# Reshaping an antibody interface with a Nif11 domain

The starting design is an antibody Fv that sits across helices and loops of a Nif11 domain-containing protein from Pseudomonadota.

Target sequence: MSIKEIKAFAEKAKADPALAEKLKTCEKVRDILALIKESGFSVIEDALYPPNEPQFSKDQLSPKMAKALLPA

Starting design: VH: QVQLVQSGAEVKKPGASVKLSCKASGYTFTDHYMHWVRQAPGQSLEWLGWIRPEDGETQYSQKFQDRVTITRDTSARTSYMELSSLRSGDTAVYFCARLIGYSIYGGFDYWGKGTLVTVSS VL: DIQMTQSPDSLAVSLGERATINCKSSQSYDDDDDGYAFYAWYQQKPGQPPKVLIYWDDNRYSGVPDRFSASGSGTDFTLTISSLQAADVAVYYCHQSIDGTWTFGQGTKVEIK

Structure prediction before any mutation:
């Protein structure tokens, strides 16, 4: 499964301002999946859910994507 | 494998209450919201409400909030839906459905087979 | 108070042709700080519960054929079946979630012409 890949992407985005900005502006979950794949990580659609723990921090995501991907 | 097993068909008179059950297996029960949705014969789907199994928090459809109660028993991995003051318009198949992910948004990836409730005089 | 209206109510399409189902919400919150709407699409065959096709607006659920896709923004969303198959004969529902509440469209019946 792609949980390790998603964690690695989230860490790379913290360290790369251009990637962080692209991630922050995603307004569809499919755009986040595309960005992860474009960044060289292997991910399948179901890998973003359901994690026992969030893979992203709230400040990495747009408000809409935070509602989709993070606990309420 | 994920499975939602619902209780059997019910026949009720107007004014009565019904309490339906939905037993979950194949996943961590407290990781997913449980929704209840009904479908009258030949009609569209109608959302009743959800429960967060971890703490029992609920939200109900405005149409049903005075008559519906959704609960759960985490040790039994079971959600319950009770509808009171039944009327003939409540005749429907009642589904439980699991929400994708652990937020309150998304879609319902696993559904029970439904429980027919018939309300007749 | 949100209403979801699908069009058409029924649709007949030749095998291998494109089927298009539209869904319109009476209200959108996509850019609203106080609320955000998410769309999903379901297929339902007689005597069965619905099956999710698309969720989070345009994400195809695992195992759903790639001939199913969705797009849209604001109040207008579309489900497309790019090449209709016999197995696609069903009723299709859109639904929208806003701030934890959920509303389904009235359904669209898809048949073989």
């Amino acid at each position: 499964m792609s949980i390790k890949e998603i964690k690695a992407f989230a860490e790379k985005a913290k360290a790369d301002p251009a990637l962080a900005e692209k991630l922050k502006t995603c307004e569809k979950v499919r755009d986040i999946l595309a960005l992860i794949k474009e960044s060289g990580f292997s991910v399948i659609e179901d890998a973003l859910y359901p994690p026992n723990e969030p893979q992203f921090s709230k400040d990495q995501l747009s408000p809409k994507m935070a509602k989709a991907l993070l606990p309420a | 494998q994920v499975q939602l097993v619902q209780s059997g068909a019910e026949v009720k008179k107007p004014g009565a209450s019904v309490k339906l059950s939905c037993k979950a297996s194949g996943y961590t029960f407290t990781d997913h919201y449980m929704h209840w949705v009904r479908q009258a014969p030949g009609q569209s789907l109608e959302w009743l409400g959800w429960i967060r199994p971890e703490d029992g928090e609920t939200q109900y459809s405005q149409k049903f909030q005075d008559r519906v109660t959704i609960t759960r028993d985490t040790s039994a991995r079971t959600s319950y839906m009770e509808l009171s003051s039944l009327r003939s318009g409540d005749t429907a198949v009642y589904f439980c459905a699991r929400l994708i992910g652990y937020s309150i948004y998304g879609g319902f990836d696993y559904w029970g087979k439904g429980t027919l409730v018939t309300v007749s005089s | 108070d949100i209403q979801m209206t699908q069009s058409p109510d029924s649709l007949a399409v030749s095998l291998g042709e494109r089927a298009t189902i539209n869904c319109k919400s009476s209200q959108s919150y996509d850019d609203d700080d106080d609320g955000y709407a998410f769309y999903a699409w379901y297929q339902q065959k007689p005597g069965q519960p619905p099956k999710v096709l698309i969720y989070w607006d345009d994400n195809r659920y695992s195992g759903v054929p790639d001939r199913f896709s969705a797009s849209g923004s604001g109040t207008d969303f579309t489900l497309t079946i790019s090449s209709l198959q016999a197995a696609d004969v069903a009723v299709y529902y859109c639904h929208q979630s806003i701030d934890g509440t959920w509303t389904f469209g009235q359904g669209t019946k898809v048949e073989i012409k």

Numbering is sequential along each chain, and residues without a chain label are the target's. The heavy-chain CDR-H3 lies against Y49 and nearby prolines and hydrogen-bonds to the backbone of K67, A68 and L69. The light-chain CDR-L1 gathers around K64 and K67, while CDR-L2 covers K28, V29 and R30. All structures and binding effects here are calculated and still await testing at the bench.

## Light-chain F38K

Light-chain F38K reduces predicted binding. The phenylalanine lies against K64, K67 and A68, whereas the variant cannot be placed reliably. A positive charge beside these lysines is probably unwelcome.

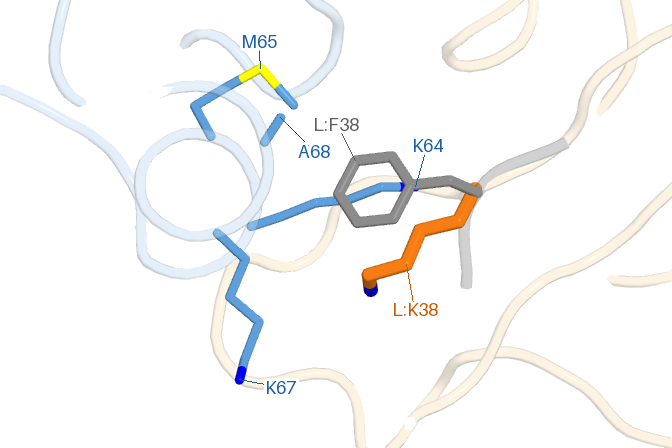
Light-chain F38K, overlaid on the earlier pose, with the old side chain gray, the new orange, and target K64, M65, K67 and A68 blue. Throughout, dashed lines are the polar contacts of just the one model drawn; some don't hold up in repeat predictions, and the text doesn't count them.

## Light-chain N59L

Predicted binding improves with light-chain N59L, which is carried forward. Asparagine touches V29 and R30 and hydrogen-bonds to the R30 backbone, while leucine reaches L33. Nonpolar contact with this helix seems worth more than the hydrogen bond.

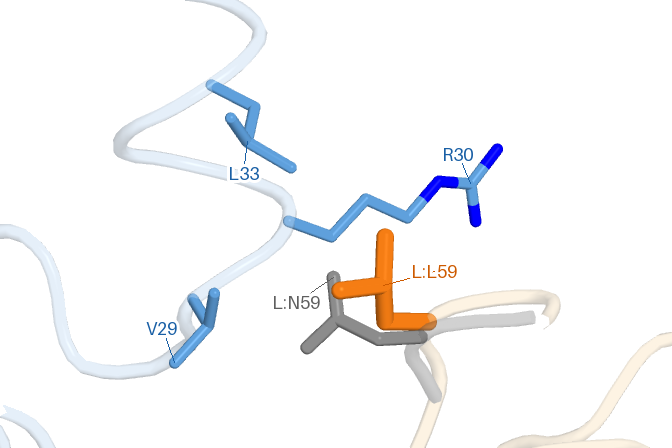
Light-chain N59L beside target V29, R30 and L33.

## Heavy-chain Y102Q and Y105I, light-chain D57G

Together, these replacements are predicted to be severely damaging. They remove aromatic rings from the Y49–N52 stretch, P71 and K67, along with salt bridges to K28 and K64. No dependable pose emerges, and the individual losses cannot be separated.

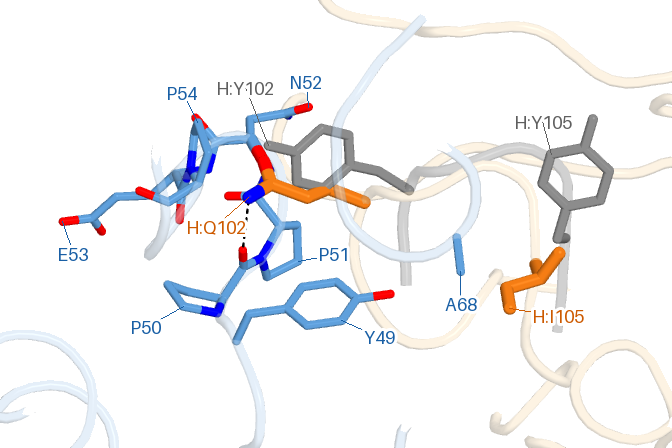
Heavy-chain Y102Q and Y105I with target Y49–P54 and A68.

## Heavy-chain Y102L, light-chain Y55I and W102L

This combination is predicted to be advantageous and becomes the best design so far. Heavy-chain L102 keeps N52 and P71 but exchanges Y49–P51 for E53 and P54. Light-chain I55 meets Y49, where the tyrosine had no lasting contact in the preceding best, and light-chain 102 stays off the target. Light-chain W56 trades packing against A68 for a hydrogen bond to its backbone. The smaller side chains may let the interface settle, though no single replacement can take the credit.

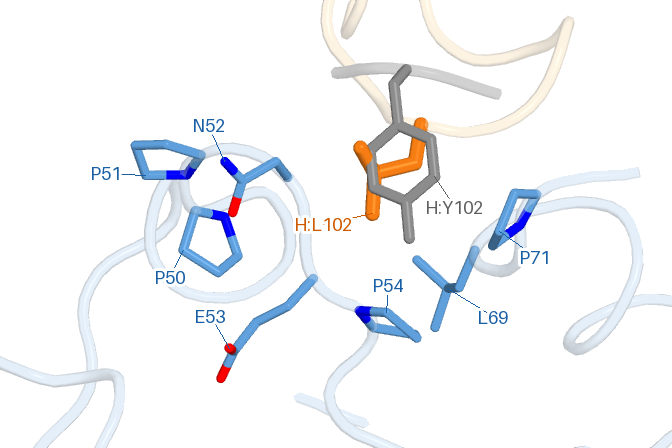
Heavy-chain Y102L with target P50–P54, L69 and P71.

## Light-chain Y36W and F38Y

With light-chain Y36W and F38Y, predicted binding is sharply reduced. Both rings keep their partners, and the tyrosine adds a hydrogen bond to the K64 backbone. Elsewhere, contacts with N52 and K28 and the light-chain W56 bond to A68 are lost, suggesting that the extra bulk disturbs neighbouring loops.

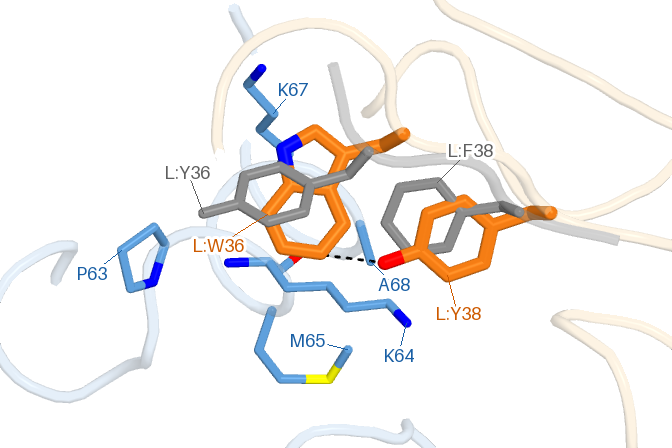
Light-chain Y36W and F38Y against target P63, K64, K67 and A68.

## Heavy-chain I100L and S103L

Leucines at heavy-chain 100 and 103 are predicted to be damaging. The pose shifts, and heavy-chain 100 leaves Y49 for E45 and D46. Heavy-chain 103 loses its hydrogen bonds to the K67 and A68 backbone, which a leucine side chain cannot make. New contacts at P51 and N52 apparently do not compensate.

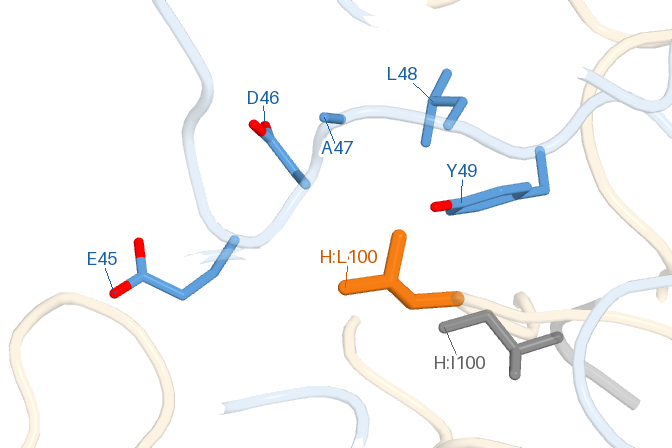
Heavy-chain I100L beside target E45–Y49.

## Heavy-chain D31N, light-chain F38L

This pair reduces predicted binding. Heavy-chain N31 gains a hydrogen bond to the N52 backbone, but light-chain L38 lets go of K64 and A68, and light-chain Y36 loses P63. Branched leucine may fit this helix poorly, though its effect is not isolated.

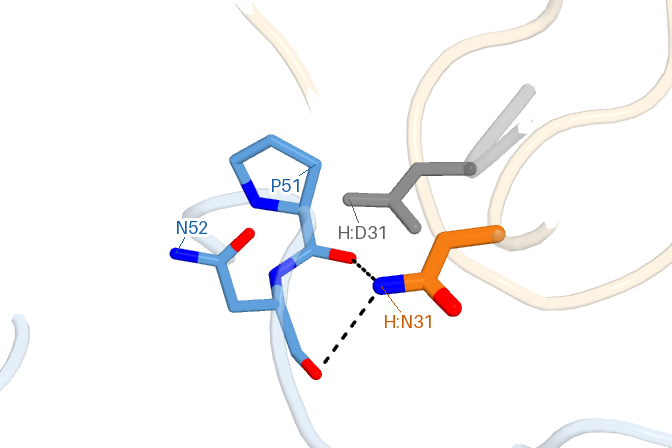
Heavy-chain D31N near target P51 and N52.

## Heavy-chain L102V, light-chain W56Y and L59E

Predicted binding is reduced by these replacements. In a shifted pose, the valine leaves N52–P54 for P50, P51 and L69. Light-chain Y56 lacks tryptophan's reach to Y49 and L69 and its bond to A68. Light-chain E59 touches only V29, perhaps because a carboxylate suits neither L33 nor E45.

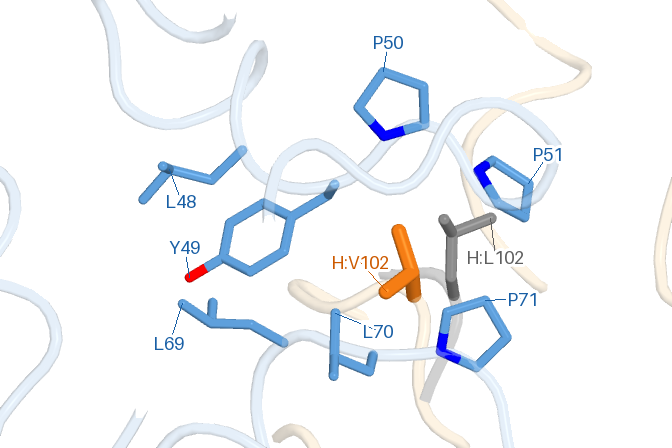
Heavy-chain L102V with target P50, P51, L69 and P71.

## Heavy-chain Y105R

Heavy-chain Y105R is predicted to be damaging. Arginine still lies along K67, but brings a positive charge where tyrosine offered a neutral ring. Repulsion is the likely cost, and the light-chain W56 bond to A68 also disappears.

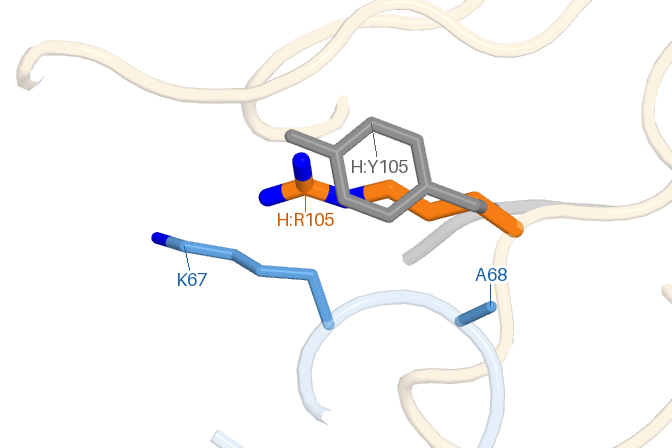
Heavy-chain Y105R beside target K67 and A68.

## Heavy-chain G101D, light-chain L59F

Combining heavy-chain G101D with light-chain L59F reduces predicted binding. Phenylalanine adds V29 and L48 to the leucine's current partners, R30, L33 and E45. The aspartate only grazes Y49, P50 and A68, while heavy-chain L102 loses E53 and P54. An unpaired charge near nonpolar surface could outweigh the broader packing.

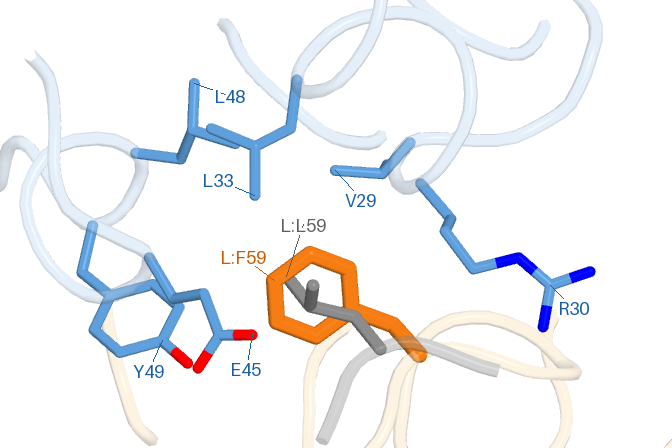
Light-chain L59F among target V29, R30, L33, E45 and L48.

## Heavy-chain I100V, light-chain A37I

These replacements leave predicted binding essentially unchanged and are not kept. Valine preserves the Y49 contact, and light-chain I37 merely brushes K64, as alanine does. Added light-chain contacts with Y49 and K67 bring no evident benefit.

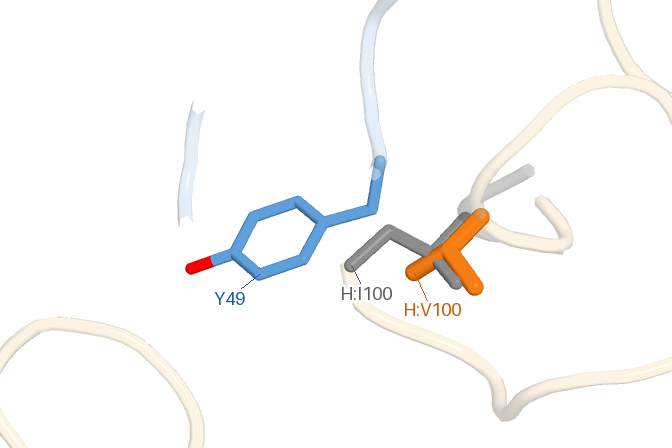
Heavy-chain I100V against target Y49.

## Heavy-chain L102F, light-chain A37E

This pair is predicted to be tolerated, without displacing the best design so far. Phenylalanine extends onto L48, Y49 and P50, and light-chain E37 bonds to K64 through its own backbone, forming no salt bridge. Losing the light-chain W56 bond to A68 may offset these gains.

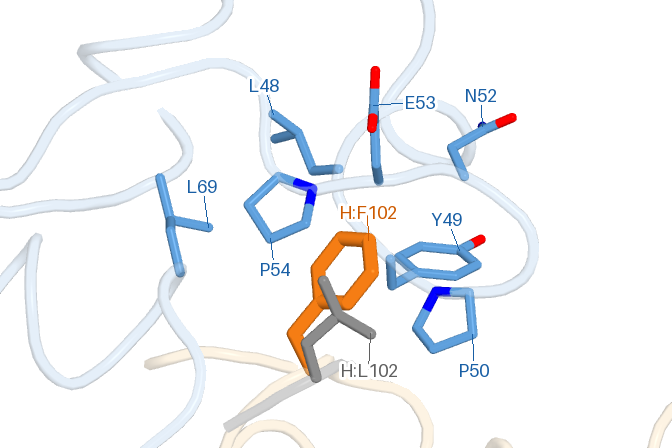
Heavy-chain L102F with target L48–P50 and N52–P54.

## Light-chain I55V and L59R

Light-chain I55V with L59R greatly reduces predicted binding. The shorter valine scarcely reaches Y49, and light-chain W56 loses L69. Arginine contacts L33 and Y49 and bonds to the E45 backbone, but that seems a poor exchange for the nonpolar fit it replaces.

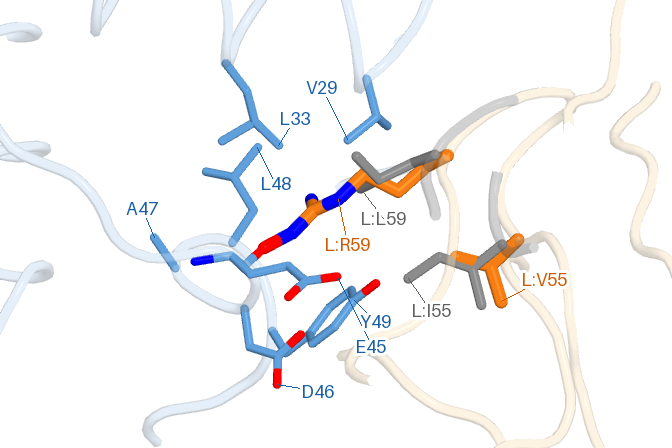
Light-chain L59R and I55V near target V29, L33 and E45–Y49.

## Heavy-chain I100V and G101F, light-chain Y36L

This design is predicted to be strongly damaging to binding. Heavy-chain F101 meets Y49 and P50, the pose moves, heavy-chain V100 disengages and heavy-chain L102 loses N52–P54. Light-chain L36 no longer reaches P63. Since the valine was tolerated earlier, suspicion falls on crowding at the former glycine or the missing tyrosine ring.

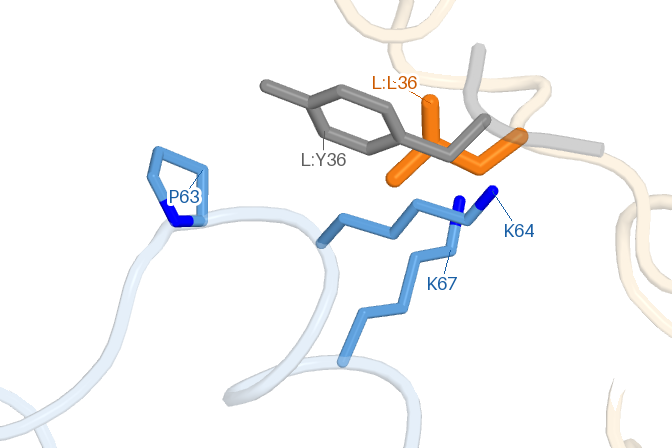
Light-chain Y36L beside target P63, K64 and K67.

## Heavy-chain D31R

Predicted binding is about the same with heavy-chain D31R, which is not retained. Arginine keeps the N52 contact and adds a hydrogen bond to its backbone. Tolerance of this reversal suggests that charge matters little here.

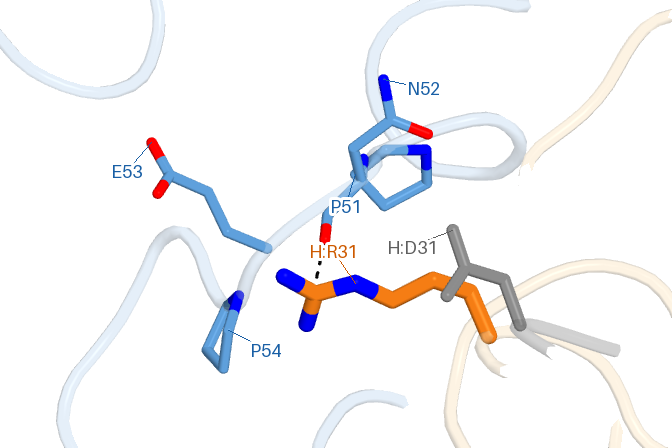
Heavy-chain D31R along target P51–P54.

## Heavy-chain L102Y, light-chain D34Y and W56L

These replacements reduce predicted binding. The restored heavy-chain tyrosine only skims P51 and N52, and light-chain 34 loses its backbone hydrogen bond to K67. Light-chain L56 holds V29 alone, giving up Y49, A68 and L69. Leucine lacks the indole's breadth and hydrogen-bond donor, which plausibly contributes.

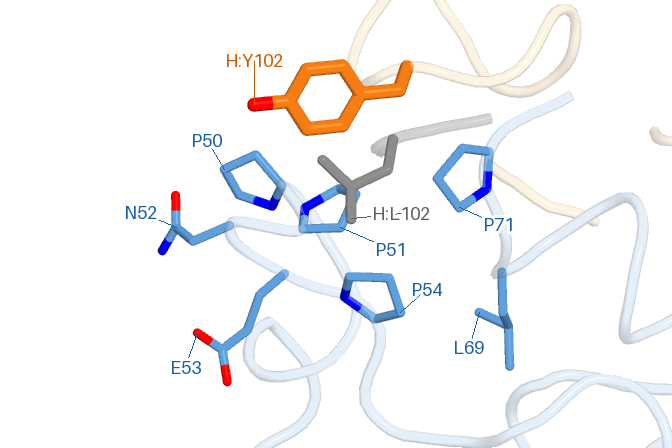
Heavy-chain L102Y with target P50–P54, L69 and P71.

## Light-chain D34Q and F38M

Light-chain D34Q with F38M improves predicted binding, and both are kept. Methionine retains K64 and A68, while glutamine gives up the backbone bond to K67. Heavy-chain S103 also loses its K67 bond but now touches L69, and heavy-chain Y105 and light-chain W56 close onto A68. Flexible methionine may allow a snugger fit, although either replacement could be responsible.

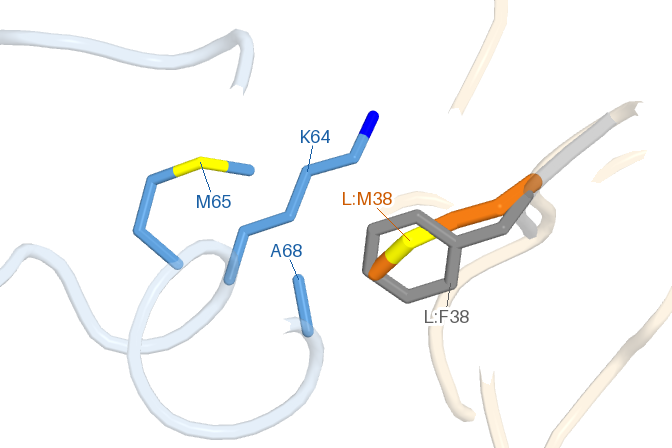
Light-chain F38M against target K64, M65 and A68.

## The combined replacements

The overall best design carries heavy-chain Y102L and light-chain D34Q, F38M, Y55I, N59L and W102L. Its predicted binding is greatly improved over the start, with moderate confidence in the modelled interface.

Final design: VH: QVQLVQSGAEVKKPGASVKLSCKASGYTFTDHYMHWVRQAPGQSLEWLGWIRPEDGETQYSQKFQDRVTITRDTSARTSYMELSSLRSGDTAVYFCARLIGLSIYGGFDYWGKGTLVTVSS VL: DIQMTQSPDSLAVSLGERATINCKSSQSYDDDDQGYAMYAWYQQKPGQPPKVLIIWDDLRYSGVPDRFSASGSGTDFTLTISSLQAADVAVYYCHQSIDGTLTFGQGTKVEIK

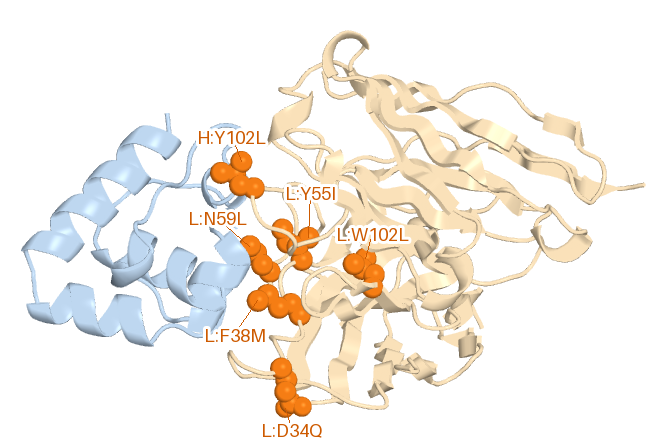
The final complex, with the target pale blue, the binder pale orange and the changed side chains as orange spheres.

The predictions favor nonpolar side chains of moderate size: light-chain L59 near R30, L33 and E45, light-chain I55 and heavy-chain I100 on Y49, and heavy-chain L102 against P54 and P71. Valine at heavy-chain 100 and phenylalanine at heavy-chain 102 also appear acceptable. Around the P63–L69 helix, they favor methionine at light-chain 38, tyrosines at light-chain 36 and heavy-chain 105, and hydrogen bonds from heavy-chain S103 and light-chain W56 to the A68 backbone. Acidic light-chain D30 and D57 pair with K64 and K28, respectively.

The clearest thing to avoid is positive charge beside K64 and K67. On the weaker evidence of combined replacements, the predictions also disfavor charge at light-chain 59, a smaller residue at light-chain 56, enlarging both light-chain 36 and 38, and replacing heavy-chain G101, even when new contacts appear.